The target was the HTH-type transcriptional regulator CueR from Alphaproteobacteria.

Target sequence: MNIGEAAKKSNLPIKTVRFYSDIGLINPKTNENSNYRIFTNQDIEKLLFVGKARKFNFSIEECRELLSLYENRTRSSSEVKKLTLKKIDEIDQKMSELNSLKKELSRVAKSCSGDQRPECPIIGFLANKEN

Starting nanobody, numbered sequentially: EVQLVESGGGVVQPGRSLRLSCAASGFTFSLADMHWVRQAPGKGLEWIGNINSLGSTDYNPSLKSLVTISRDDSTNTLYLQMNSLRAEDTAIYYCAREPDPFTYDPDDDDDDDYWGKGTLVTVSS

Computed backbone of the complex, before any changes:
């Protein structure tokens, strides 16, 4: 099937399907004389898989590894679990960083009177020389 | 509308380092996942790596020790640092914006809007 049909069946924009193919995340066959991409039903399954994995912030290389595990039915579930736990840890680290930022902004906002006075801790914080 | 303009290419001696830049406009750069891709003469596209909107990087394993991707959201600029260049690194280098699978793209007729035009790097002694 062509890229337009593949995009429709995978619920992805054509632009996204083309991009995943261009970077080698999905490898449809090409007609050697025309260079048109030919997508199989298996390619559609991979597109659905990759679209979901990217939604959950798996990296390109993590998507390749997950696809390899998906295609290799002899691979152990422990390998998939290891990748998933690594991703959870990365998410926890980012949440901690965002929470620290939120606490700092909250502290600065709480210190600001919000009136006509020229002195405002928010401005001082944003103008920090250590930027 | 969407524009990606690579620069910093040129002729460089083997073993040297080179830093490429990609100036972005026409979209919210800070929310985009950005990629570098290259095409050597007579070859297909080779993915180099990406940097997501949170700053996490991900690289082609064959190039991981040779490249570093960074971004500056205040200037809408993507960077590729390449070290220990070899003749096989001769290629056109493209930056790319990853299309968002969840957001309708309001731009029409823009099949190629996620790629820049490329900058040529020639590694020659």

Every structure and binding outcome here was computed rather than measured.

## Mutant 1: L54Y

The binder's L54, in CDR2, only grazed the target's K94. In summary, L54Y was predicted to be neutral. The tyrosine lay against K94, but that contact apparently added little, and the starting sequence remained the working design.

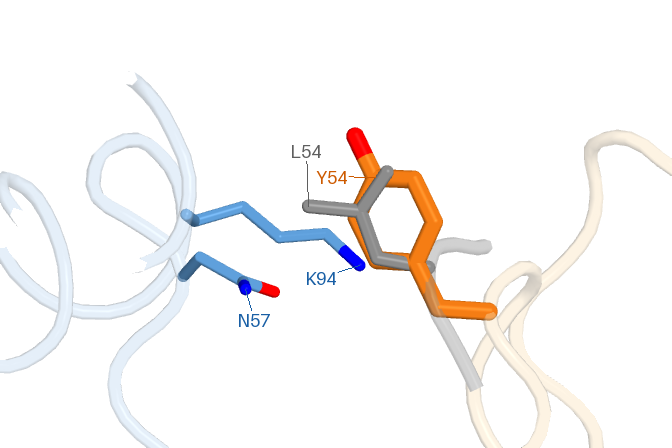
L54Y beside target N57 and K94, with the old side chain gray, the new one orange and target residues blue. These views use one predicted model apiece and draw its polar contacts as dashes; only those that persist from model to model count as bonds in the text.

## Mutant 2: L54F

Phenylalanine replaced the same leucine near target K94. With L54F introduced, predicted affinity held steady. The ring touched both N57 and K94 on the target, seemingly too lightly to matter, and leucine stayed.

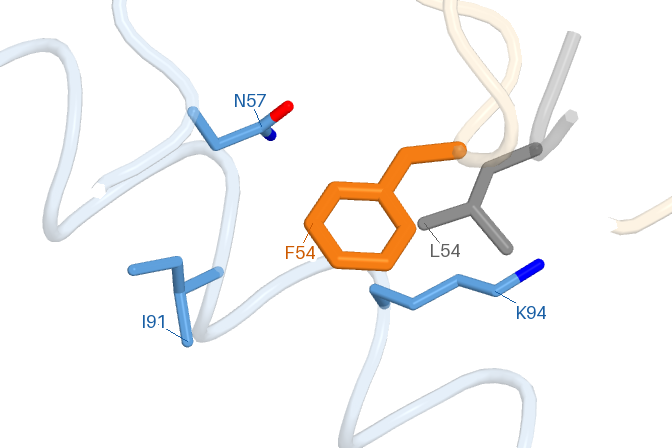
L54F with target N57, I91 and K94.

## Mutant 3: Y114D

Y114, in CDR3, rested against target K15, R18 and F19 and hydrogen-bonded to D22. The Y114D mutant was a stronger predicted binder and became the working design.

The aspartate only brushed K15, and binder D113 lost its salt bridge to that lysine. However, binder D108 now lay against K15 with a backbone-to-backbone hydrogen bond, and D109 met target I14. Removing the ring probably let this acidic loop settle better against the basic helix.

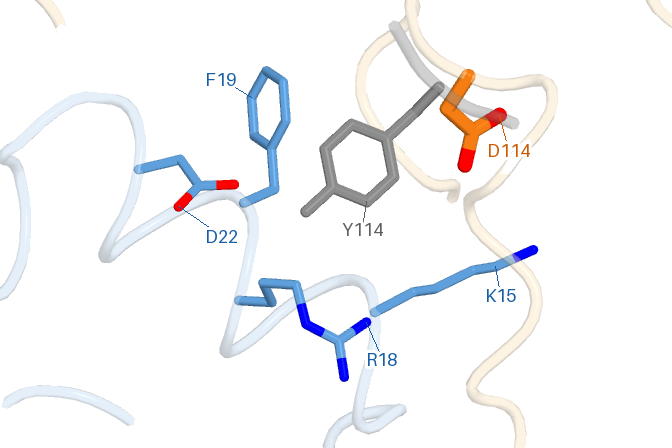
Y114D with target K15, R18, F19 and D22.

## Mutant 4: D33L

D33, in CDR1, formed a salt bridge with target R54. D33L amounted to a predicted setback and was dropped. Leucine scarcely reached the arginine and could not pair with its charge, which likely explained the loss.

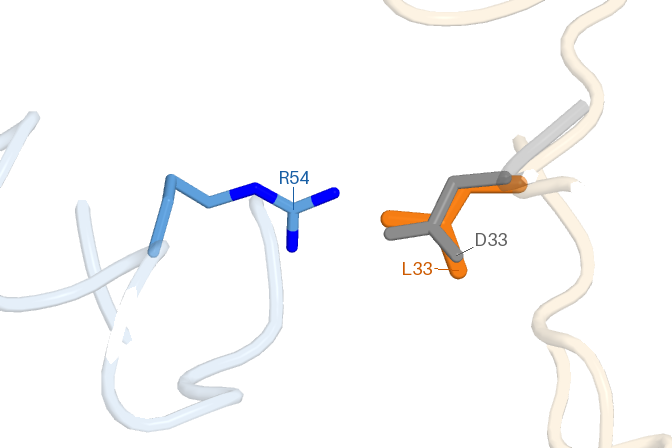
D33L with target R54.

## Mutant 5: P99Y

P99, in CDR3, sat against target K15, T16 and F19. With P99Y, modelled affinity fell sharply, so proline stayed. The tyrosine lay on target P13 instead. Binder E98 gained a hydrogen bond to target Y20, but binder D108 and D109 lost the contacts acquired with Y114D. The compact, rigid proline probably both fitted the helix surface and positioned the rest of the loop.

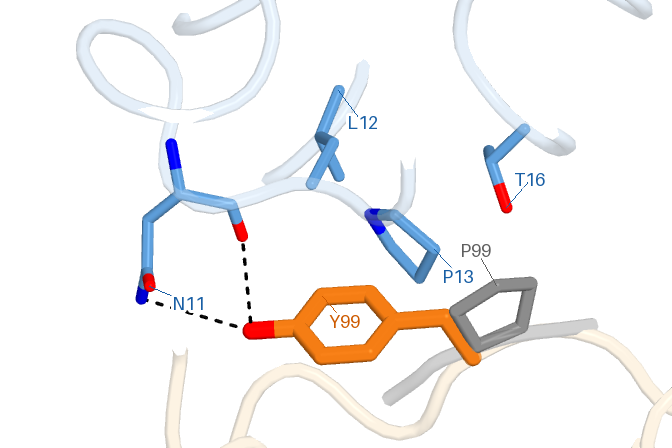
P99Y with target N11, L12, P13 and T16, the old binder superposed on the new pose.

## Mutant 6: H35N + D58Y

H35, in CDR1, touched target F19 and I60. D58, in CDR2, lay against target S59 and E61, hydrogen-bonding to S59 and the backbone of I60 and E61. H35N + D58Y was a weaker predicted binder than the working design and was set aside.

N35 only skimmed target F19 and I23, while Y58 touched E61 without any of the hydrogen bonds. Binder W47 traded target I60 for R64. Either substitution could have been responsible.

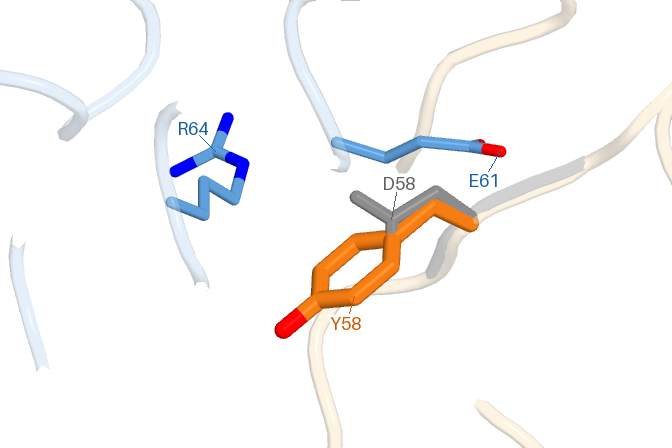
D58Y with target E61 and R64, the old binder superposed on the new pose.

## Mutant 7: D58H

Here the only residue changed was binder D58, the hydrogen-bonding partner of target S59 through E61. The prediction for D58H was a setback, and it was not kept. Histidine still touched E61, but the hydrogen bonds vanished and binder P61 lost contact with E61. The ring presumably could not mimic a carboxylate accepting bonds from backbone amides at the start of a helix.

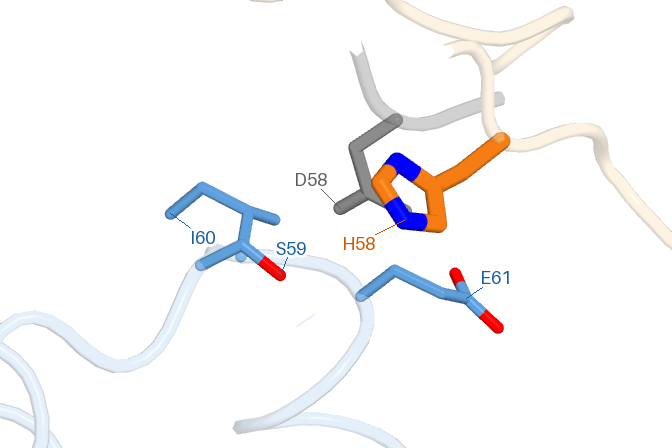
D58H with target S59, I60 and E61.

## Mutant 8: H35L + D108K

Binder H35 contacted target F19 and I60, while D108 held target K15 through packing, a salt bridge and a backbone hydrogen bond. With H35L + D108K, predicted affinity dropped steeply, and the pair was discarded. No reliable binding geometry emerged. Repulsion between the new lysine and K15 was plausible, but could not be separated from the loss of the histidine.

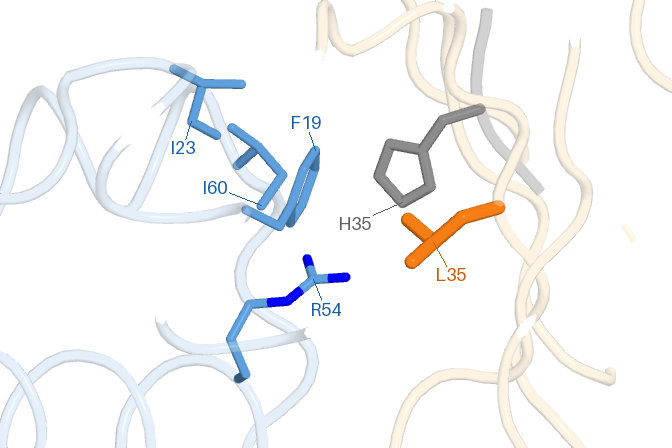
H35L with target F19, I23, R54 and I60.

## Mutant 9: D107T

D107, in CDR3, made only glancing contact with target K8 and I14. D107T was predicted to bind about as well as the working design, which stayed unchanged. Threonine found no lasting partner, suggesting that this aspartate contributed little.

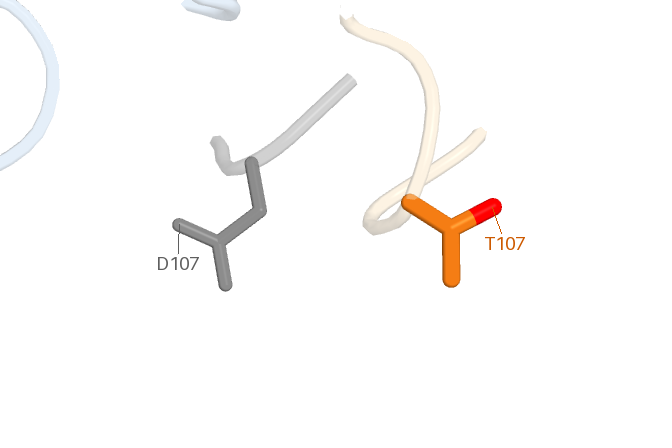
D107T, the old binder superposed on the new pose, with no target residue near enough to draw.

## Mutant 10: D58N

Asparagine replaced binder D58, putting a neutral group of similar size where the carboxylate bonded to target S59 through E61. D58N came out as a predicted setback, so aspartate remained. N58 kept only packing against E61, and binder H35 and W47 both left target I60. Shape alone seemed insufficient, pointing to a need for the charged group.

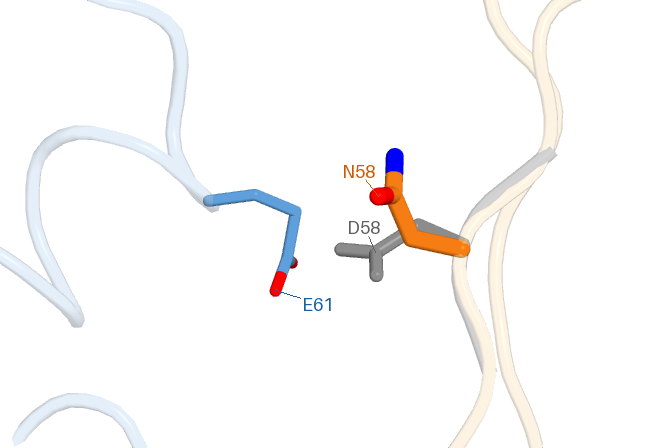
D58N with target E61, the old binder superposed on the new pose.

## Mutant 11: F29I + Y104V

Neither F29 in CDR1 nor Y104 in CDR3 touched the target consistently. With F29I + Y104V, computed affinity rose, and both entered the working design.

I29 still made no stable contact, whereas V104 lay against target P13 and K15. Binder P101 reached target L12, and the backbones of binder P99 and D110 hydrogen-bonded to target T16 and K15, respectively. CDR3 may have seated better, though neither substitution could be credited alone.

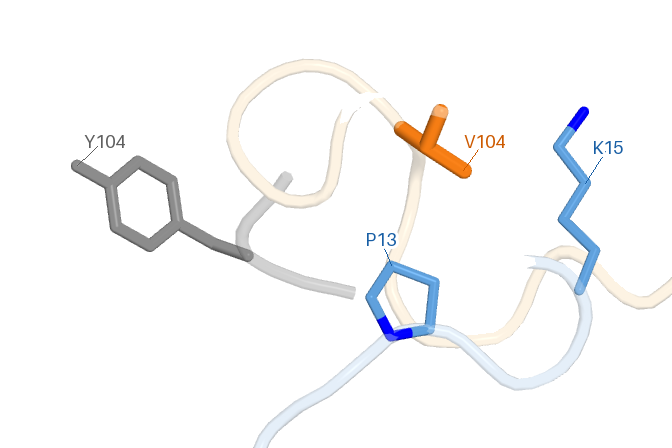
Y104V with target P13 and K15, the old binder superposed on the new pose.

## Mutant 12: D110W

D110, in CDR3, bonded through its backbone to target K15. As a variant of the working design, D110W was a weaker predicted binder and was dropped. Tryptophan hardly touched K15, and the binder lost the P99 hydrogen bond to target T16 and the P101 contact with target L12. Added bulk or lost charge may have unsettled the loop.

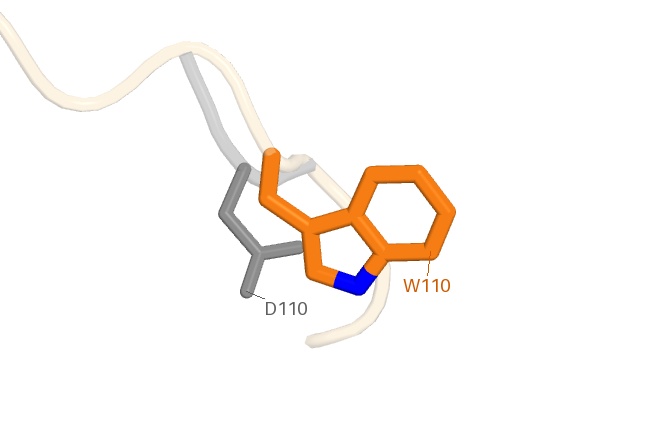
D110W, with no target residue near enough to draw.

## Mutant 13: D58S

Serine put a shorter side chain where binder D58 bonded to target S59, I60 and E61. Overall, D58S was a predicted setback and was not retained. Serine only brushed those residues. Large, similar-sized and small replacements had now all lost the hydrogen bonds, suggesting that both the reach and charge of aspartate mattered.

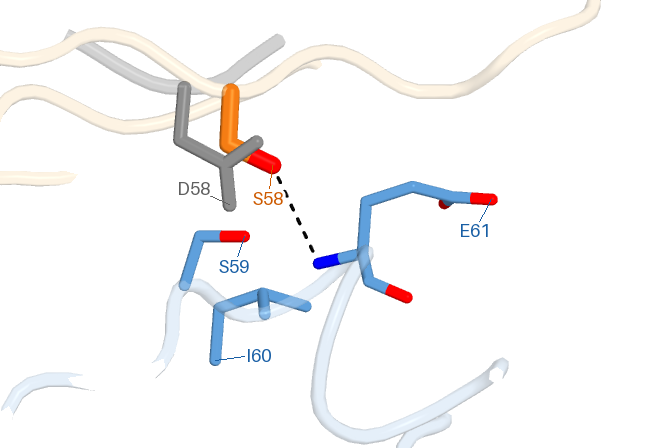
D58S with target S59, I60 and E61.

## Mutant 14: L54W

In the working design, L54 lightly touched target N57 and K94. With L54W introduced, predicted affinity rose, and the substitution was carried forward. Tryptophan packed against both residues and also target I91. Its larger ring probably covered hydrophobic surface that tyrosine and phenylalanine had not, although those were tried in an earlier background.

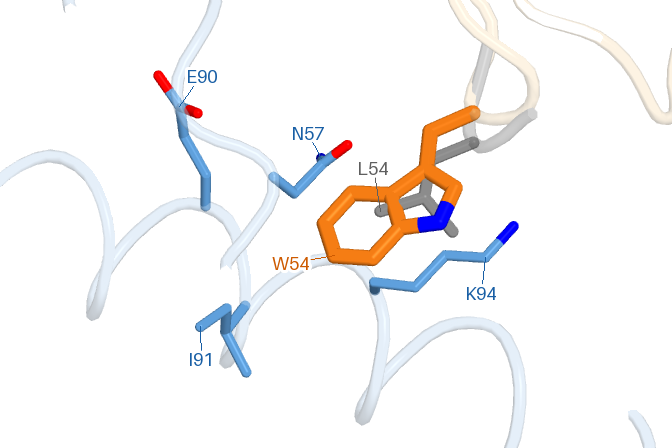
L54W with target N57, E90, I91 and K94.

## Mutant 15: V104Y

Binder V104, resting on target P13 and K15, was returned to tyrosine. V104Y was predicted to be about as effective as the working design, so valine stayed.

Y104 had no persistent contact. Binder P101 moved from target P13 to K55, and the backbone hydrogen bonds from binder P99 and D109 to target T16 and R18 disappeared. The contacts did not explain the unchanged outcome, which cautioned against crediting valine alone for the earlier gain.

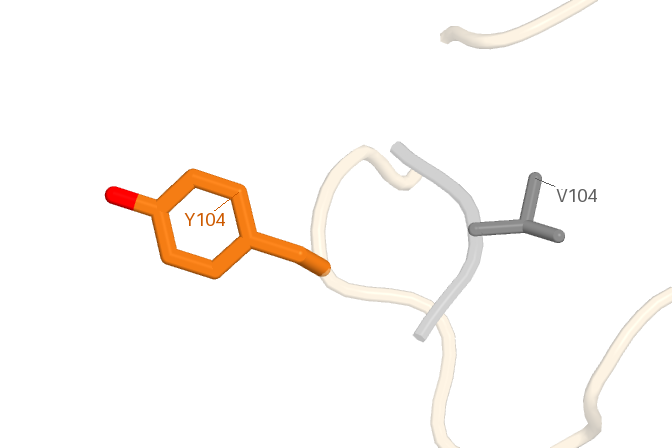
V104Y, the old binder superposed on the new pose, with no target residue near enough to draw.

## Mutant 16: E98I + P106V

In CDR3, E98 lay against target F19 and formed a salt bridge with R54, while P106 grazed target P13 and I14. E98I + P106V was a large predicted setback and was discarded.

I98 kept F19 but lost the salt bridge, and V106 only skimmed P13. The binder shifted, separating its H35 from target I60 and its P99 from target T16. The lost charge pair was a likely contributor, as with D33L, but removing the proline could also have reshaped the loop.

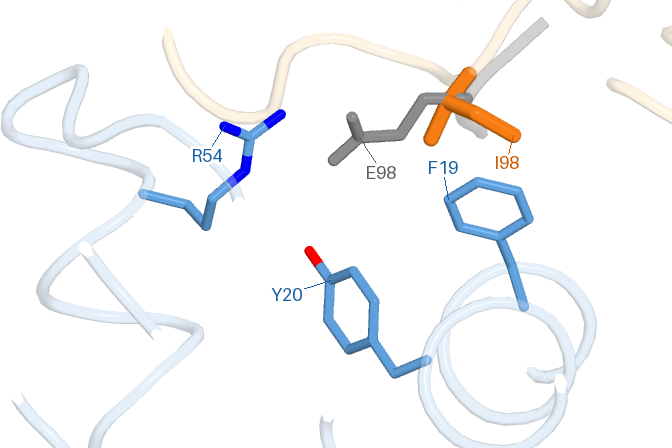
E98I with target F19, Y20 and R54.

## The final design

The best design was F29I + L54W + Y104V + Y114D. It was predicted to bind far better than the starting nanobody, with a confidently modelled interface.

Final sequence: EVQLVESGGGVVQPGRSLRLSCAASGFTISLADMHWVRQAPGKGLEWIGNINSWGSTDYNPSLKSLVTISRDDSTNTLYLQMNSLRAEDTAIYYCAREPDPFTVDPDDDDDDDDWGKGTLVTVSS

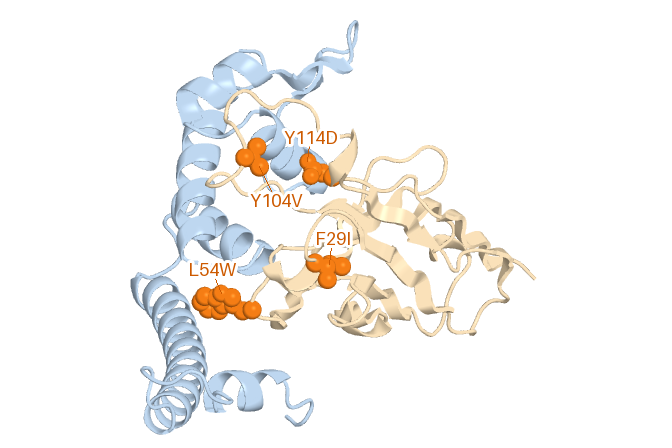
The final complex, with the target pale blue, the binder pale orange and side chains that differ from the start as orange spheres.

## What this target wants from a binder

The predictions favor well-placed carboxylates. The clearest is binder D58, hydrogen-bonded to target S59 and the backbone of I60 and E61. Binder D33 and E98 pair with target R54, while binder D108 through D111 and D114 engage the basic patch at target K15 and R18. At position 114, aspartate is favored even over a tyrosine with more contacts.

Packing carries the rest of the modelled interface. Binder H35, P99 and W115 surround target F19, and binder W47 covers target I23, I60 and E61. The predictions favor compact proline at binder position 99 and tryptophan at 54, large enough to reach target I91. Binder positions 104 and 107 appear more tolerant, and the role of I29 is unresolved.

The predictions argue against replacing binder D58, removing the acidic partners of target R54, or putting bulky aromatics at binder positions 99 and 110. Less certainly, they also disfavor a positive charge facing target K15.